# Designing a minibinder against a UmuC domain-containing protein

A tryptophan juts from a helix of the target, a UmuC domain-containing protein from Alphaproteobacteria, with a tyrosine and several small nonpolar residues nearby. An 83-residue minibinder is modelled against this patch. All structures and outcomes here are computed, and no affinity is measured.

Target: MAVTYRHIIYIYFPYLAASRIYRNAGPSGQPMVFVQSVNGVDRLVACCALACRYGLVAGMRLADARALCPTLHSHSHDAASDLADLHHLALWARRYSPLTGVDERANGIWMDVAGAEHLFGNVRGLMLDCARRLRRSGLRPRFAAAPTCGAAWALAHYARPGIHIVNQPII

Starting binder: MELKLTSSDGTTLYAKFDLENGRLIEIRLTVRKKADGSLRTKTYKLDEDSENYATNFVKMYNFLDERFGDDPESIFKKLFDKL

Co-folded model of the target and the binder:
Amino acid sequence: MAVTYRHIIYIYFPYLAASRIYRNAGPSGQPMVFVQSVNGVDRLVACCALACRYGLVAGMRLADARALCPTLHSHSHDAASDLADLHHLALWARRYSPLTGVDERANGIWMDVAGAEHLFGNVRGLMLDCARRLRRSGLRPRFAAAPTCGAAWALAHYARPGIHIVNQPII
Amino acid sequence: MELKLTSSDGTTLYAKFDLENGRLIEIRLTVRKKADGSLRTKTYKLDEDSENYATNFVKMYNFLDERFGDDPESIFKKLFDKL
């Protein structure tokens, strides 16, 4: 084999907390937000996809969010449950590669899939299989593959929607 | 709308955003050559129709990683959180 490829796949879960609520209580038509109190001020730390479409964003005061969207349903932020969900997802991801990990600060997981791509045709096939299974479980992942974890992280978090694969030869 | 970042060696990055949707559409990198002090500018298109969108995005990230110290994630967040 003359070409060395390094594929780090980063998977970002922007709606992780909302997906947990939907899994336990079923889908809802209400905008949903997750709140943390800091110095007596309640602020959003996460939202569901519907809440984001109404312009609700992390960092916003809960009072301001209620003024914009009076029908919202608020939940207390549960960082321990989010972290546990990420660890379960990283363990589950070992079906694709033994080298997986959690990015707890960014609601993400990563996996180094070098050597496993052929089981799914190629890296795109692996990512499509992974995306299909996660979406069936009620998650809404954003994917990227890149030569480094930092590049994959940046693509998954900030690039336009879609599955992005960057194959950059080391040479 | 444009955002400018300058490294300690005088290399500049200009990030251009679409005013209506806030999306990053273009990066311009200007590097001062050490040999003669001349400026060299490279432009990377990141609009929705760019065929090299993901590759150019990674080139931008790698530039930040190389030129702006040990925390490219913080700088990258500043670029996108200013919107």

Residues numbered above 100 below are the target's, and the rest are the binder's. Each mutant is made from and compared with the current lead, initially the starting binder.

## Mutant 1

Problem: Tyr53, in helix 1, rests against Ala159, Arg160 and His164 and hydrogen-bonds to the Arg160 backbone. What does Tyr53 to Val do?

Solution: Predicted binding is far weaker, and no reliable pose emerges. Valine probably lacks the reach for these contacts, and it has no hydroxyl.

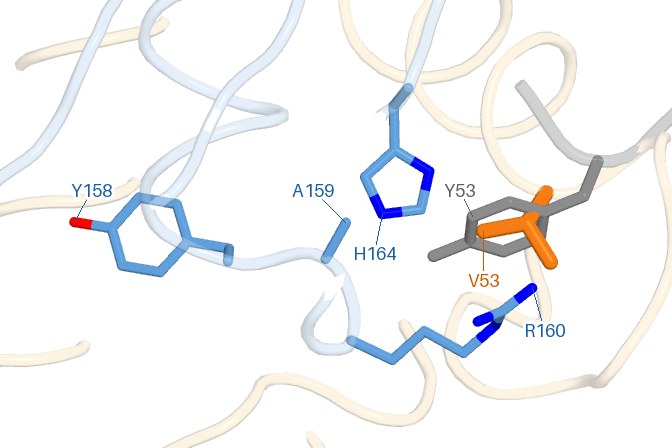
Tyr53 to Val beside Ala159, Arg160 and His164, with the old side chain gray, the new one orange and target residues blue. Only one of the repeated predictions is pictured each time, with dashes for its possible hydrogen bonds; the text follows the consensus of the predictions, so the two can differ.

## Mutant 2

Problem: Phe57 covers Ala154, Leu155, Tyr158 and Ala159; Val58 meets Ala151, Leu155 and Val166; Phe80 touches Tyr158. How do Phe57 to Thr, Val58 to Ile and Phe80 to Tyr fare together?

Solution: The mutant scores far below the lead and cannot be placed confidently. Small, polar threonine may suit the nonpolar patch poorly, but no substitution is isolated.

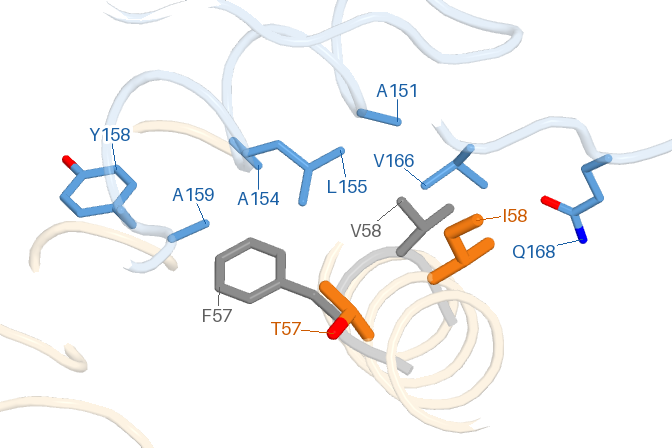
Phe57 to Thr and Val58 to Ile, overlaid on the earlier pose near Leu155, Tyr158 and Val166.

## Mutant 3

Problem: Phe57, in helix 1, spans four target residues. What follows from Phe57 to Leu?

Solution: This is a poorer predicted binder, with an uncertain pose. Leucine is hydrophobic too, but may cover too little of the patch.

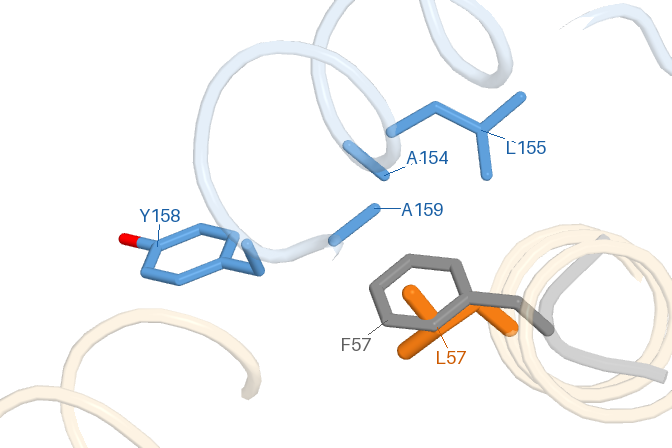
Phe57 to Leu near Ala154, Leu155, Tyr158 and Ala159.

## Mutant 4

Problem: Phe80, in helix 2, leans on Tyr158. What does Phe80 to Val do?

Solution: Predicted binding is stronger, and this becomes the current lead. Val80 still touches Tyr158, and Lys77 joins it, perhaps because the smaller side chain lets the helix settle closer.

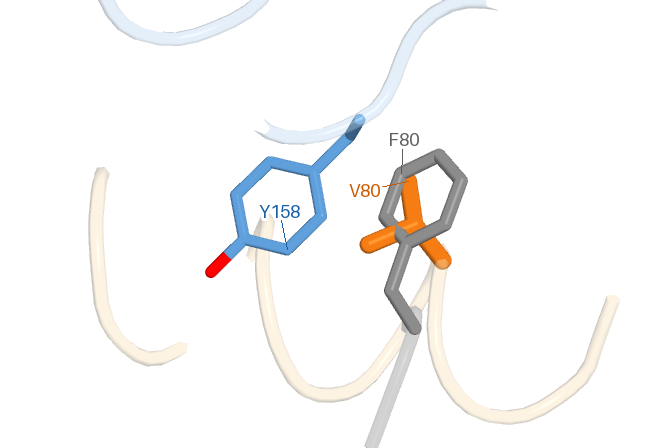
Phe80 to Val beside Tyr158.

## Mutant 5

Problem: Phe68, in a loop, has no consistent target contact. Does Phe68 to Leu matter?

Solution: The mutant is predicted to bind worse. Leu68 also stays off the target, so any effect is presumably indirect, through the binder's own packing.

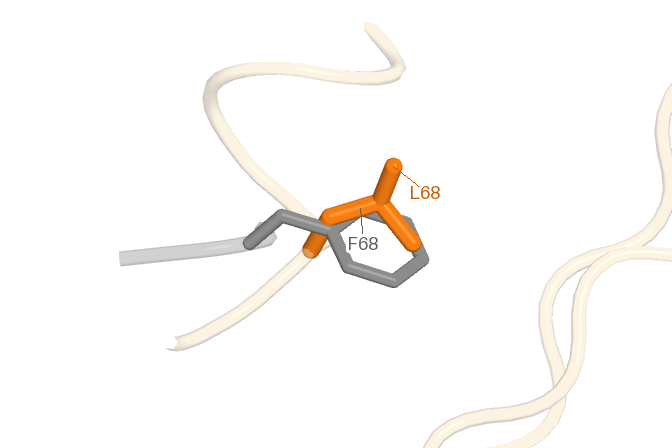
Phe68 to Leu, with no target residue close enough to show.

## Mutant 6

Problem: Phe76, in helix 2, nestles against Trp153, Ala154 and Tyr158. How does Phe76 to Asn fare?

Solution: It scores far below the lead, with no dependable pose. A short polar amide is probably a poor substitute for a ring between two aromatics.

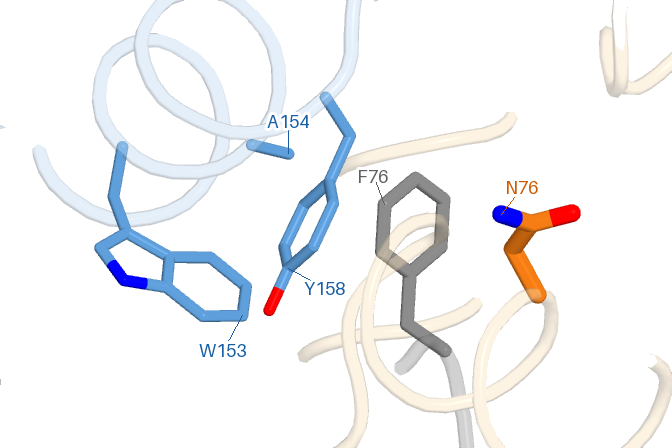
Phe76 to Asn, overlaid on the earlier pose near Trp153, Ala154 and Tyr158.

## Mutant 7

Problem: Lys77, in helix 2, lies against Tyr158. What does Lys77 to Tyr do?

Solution: Predicted binding is weaker. Tyr77 meets Arg105 and Trp153 instead, and Phe76 leaves Ala154. Phe17 reaches Tyr158, while Arg23 reaches Ala159 and Arg160. The binder seems to shift into a less favorable position despite its new contacts.

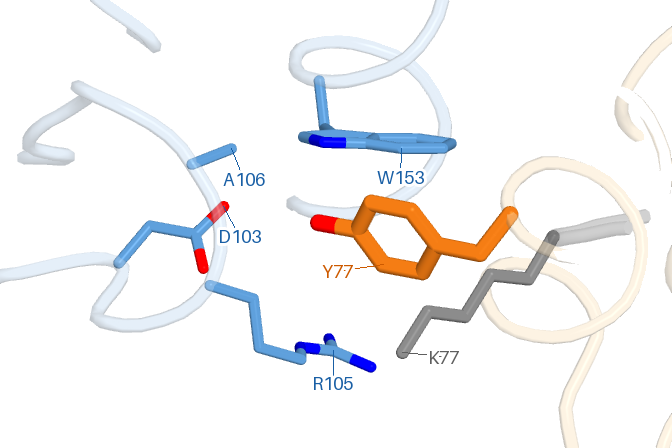
Lys77 to Tyr near Arg105 and Trp153, with the old binder overlaid on the new pose.

## Mutant 8

Problem: Loop residue Ser50 has no regular target contact, Glu73 touches Trp153, and Lys77 touches Tyr158. What comes of Ser50 to Tyr, Glu73 to Trp and Lys77 to Tyr?

Solution: This is a far poorer predicted binder, and its placement is unresolved. Tyr77 is unfavorable alone, but the other substitutions' shares are unknown.

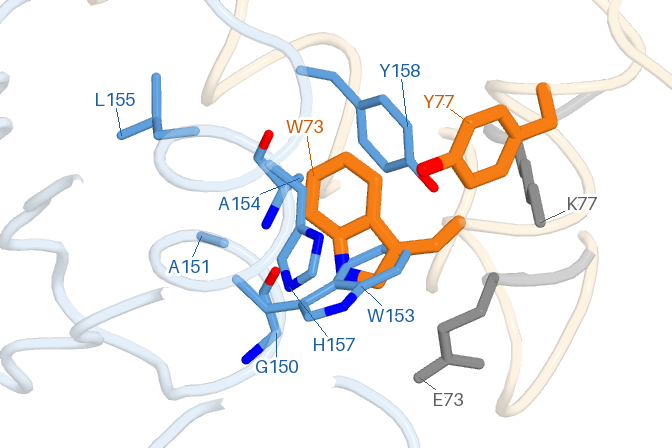
Glu73 to Trp and Lys77 to Tyr, overlaid on the earlier pose near Trp153 and Tyr158.

## Mutant 9

Problem: Glu73, in helix 2, rests on Trp153. What does the charge reversal Glu73 to Arg do?

Solution: The mutant is predicted to bind better and becomes the current lead. Arg73 keeps the Trp153 contact and adds a salt bridge to Asp103. Pairing with that acid, which glutamate would repel, likely explains the gain.

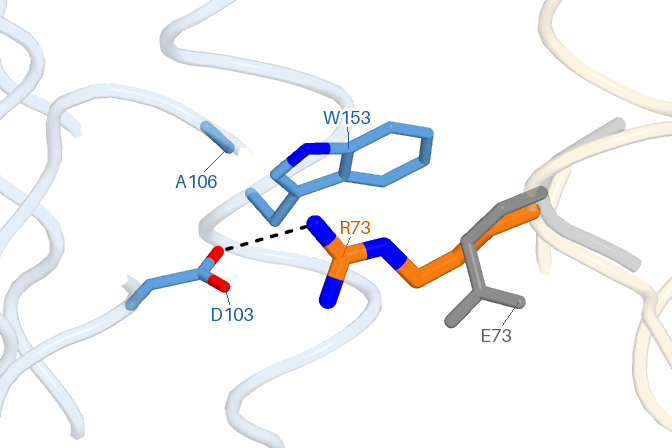
Glu73 to Arg beside Asp103, Ala106 and Trp153.

## Mutant 10

Problem: Tyr61, in helix 1, lies over Gly150, Ala151, Trp153 and Ala154. How does Tyr61 to Trp fare?

Solution: Predicted binding is far weaker. Trp61 touches the same four residues, while Arg105 gains a salt bridge with Asp71 and a contact with Arg73. These contacts do not explain the drop.

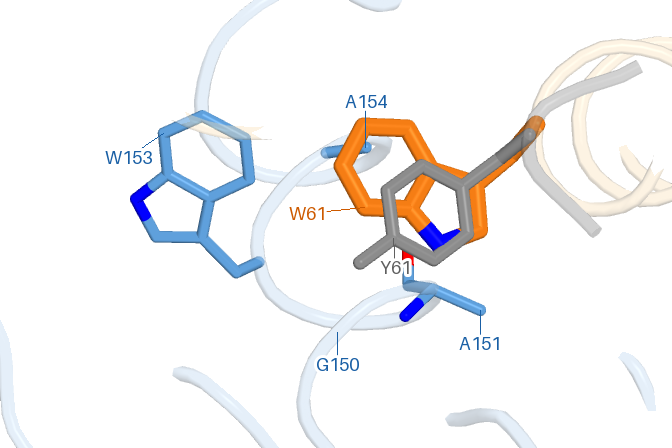
Tyr61 to Trp over Gly150, Ala151, Trp153 and Ala154.

## Mutant 11

Problem: Leu13, in strand 2, makes no lasting target contact. What does Leu13 to Val do?

Solution: It scores below the lead. Val13 has no steady contact either, and the shorter side chain may support the binder's fold less well.

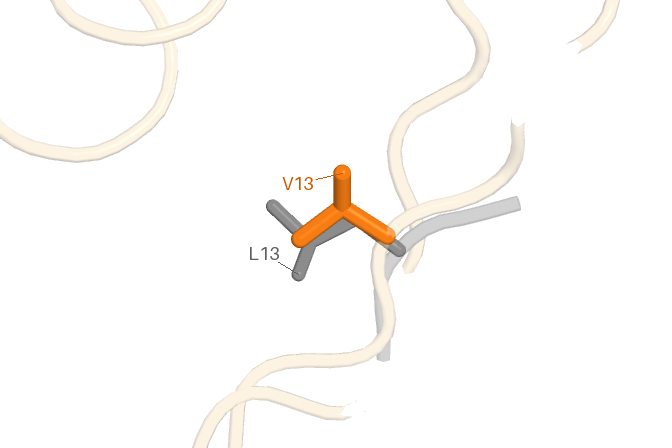
Leu13 to Val, with no target residue within view.

## Mutant 12

Problem: Phe57 still covers Ala154, Leu155, Tyr158 and Ala159. How does Phe57 to Leu fare with Val80 and Arg73 present?

Solution: The mutant is predicted to bind far worse. Leu57 keeps only Leu155 and Ala159, and Tyr53 loses His164. Leucine appears too short to reach Tyr158.

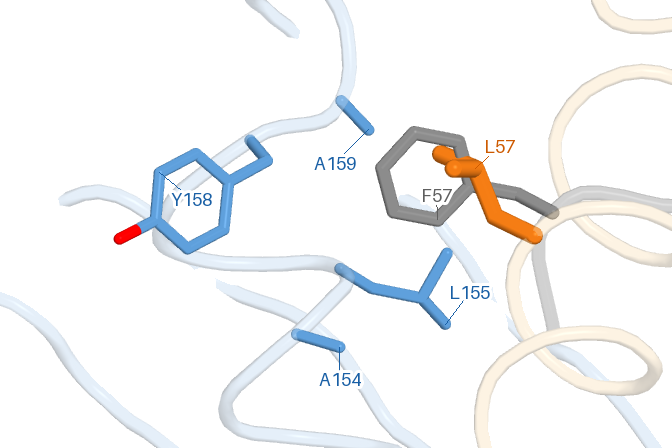
Phe57 to Leu beside Ala154, Leu155, Tyr158 and Ala159.

## Mutant 13

Problem: Val80 touches Tyr158. What follows from Val80 to Met?

Solution: This is a far poorer predicted binder. Met80 still meets Tyr158, but the Glu48 backbone loses its hydrogen bond to Arg160. That may signal a small shift, though it hardly explains so large a fall.

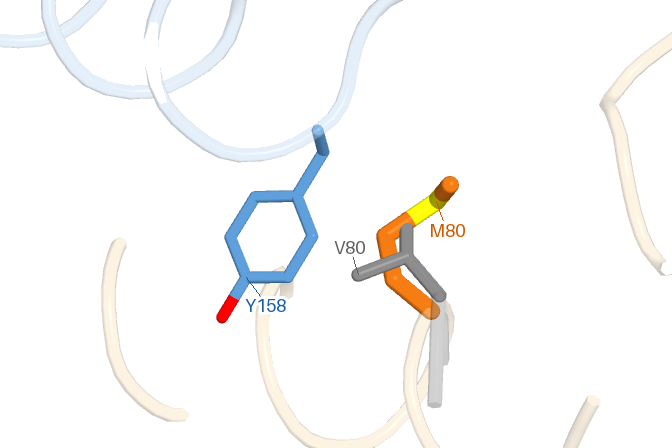
Val80 to Met beside Tyr158.

## Mutant 14

Problem: Thr55, in helix 1, grazes Val166; Tyr61 covers Gly150, Ala151, Trp153 and Ala154; Val80 touches Tyr158. How do Thr55 to Glu, Tyr61 to Trp and Val80 to Met fare together?

Solution: The mutant scores above the current lead and replaces it. All three positions keep their partners, so the contacts offer no explanation. Trp61 and Met80 each score far below the lead alone, so the effects evidently do not add. Glu55 is never tested alone, and the credit belongs to the combination.

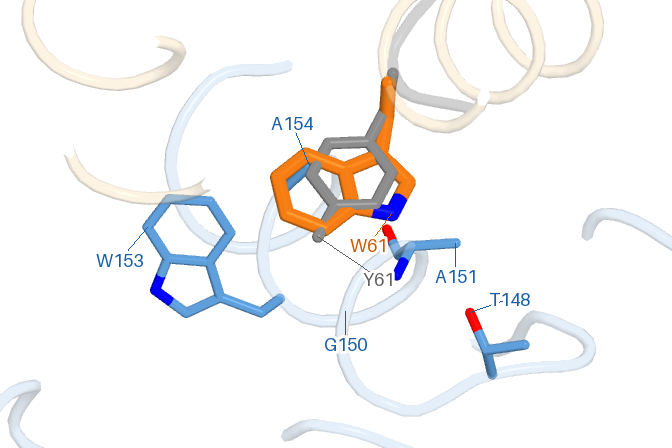
Tyr61 to Trp near Thr148, Gly150, Ala151, Trp153 and Ala154.

## Mutant 15

Problem: Loop residue Glu48 touches Arg160; Tyr53 contacts Ala159, Arg160 and His164; Arg73 engages Asp103 and Trp153. What comes of Glu48 to Asn, Tyr53 to Trp and Arg73 to Tyr?

Solution: Predicted binding is far weaker. Asn48 only brushes Arg160, and Trp53 keeps just Ala159, losing the hydrogen bond. Tyr73 meets Arg105, Gly150 and Trp153 but forms no salt bridge. Ala54 also loses His164, and Phe57 loses Ala159. The missing polar links probably matter, though their effects cannot be separated.

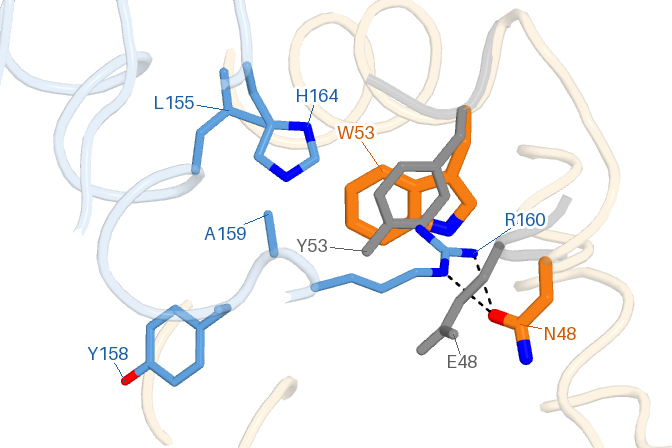
Tyr53 to Trp and Glu48 to Asn near Ala159, Arg160 and His164.

## Mutant 16

Problem: Phe57 sits against Ala154, Leu155, Tyr158 and Ala159. What does Phe57 to Met do?

Solution: Predicted binding is about the same, and the lead stays. Met57 gives up Ala154 but keeps the other three. Its longer, flexible chain reaches Tyr158, which may be why it is tolerated where leucine is not.

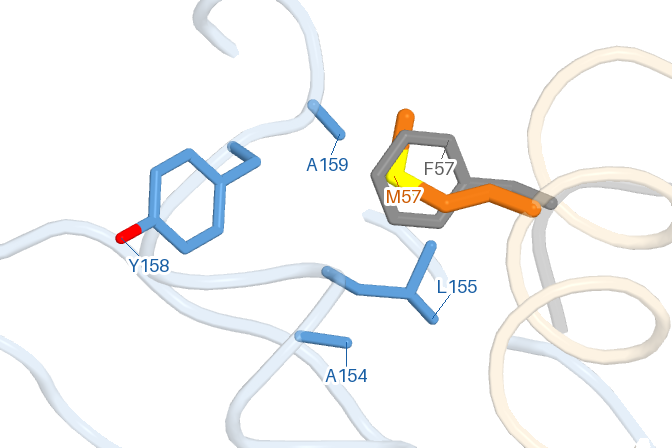
Phe57 to Met beside Ala154, Leu155, Tyr158 and Ala159.

## What the target wants

Mutant 14 is the best design overall, with a confidently modelled interface and far stronger predicted binding than the start. It carries Thr55 to Glu, Tyr61 to Trp, Glu73 to Arg and, by way of valine, Phe80 to Met.

Final binder: MELKLTSSDGTTLYAKFDLENGRLIEIRLTVRKKADGSLRTKTYKLDEDSENYAENFVKMWNFLDERFGDDPRSIFKKLMDKL

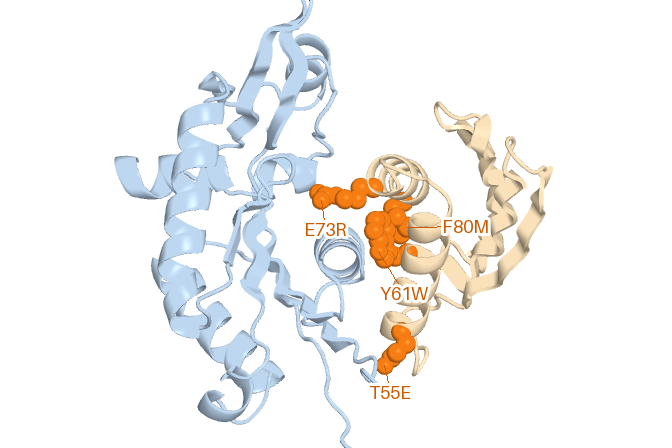
The final complex, with the target pale blue, the binder pale orange and side chains that differ from the start as orange spheres.

In helix 1, the predictions favor tyrosine at 53 to hydrogen-bond with the Arg160 backbone, and phenylalanine or methionine at 57 to span Leu155, Tyr158 and Ala159. Ala54 and Val58 complete the nonpolar face, though neither is tested alone. An aromatic ring at 61 covers Gly150 and its neighbors.

In helix 2, they favor arginine at 73 for Asp103, phenylalanine at 76 between Trp153 and Tyr158, and lysine at 77 with a nonaromatic hydrophobic residue at 80 against Tyr158. Trp61 and Met80 are favored only in combination with each other and Glu55; singly, each scores far below the tyrosine or valine it replaces.

The predictions disfavor valine at 53, leucine at 57, asparagine at 76 and tyrosine at 77, as well as shrinking Leu13 or Phe68, even though neither steadily touches the target.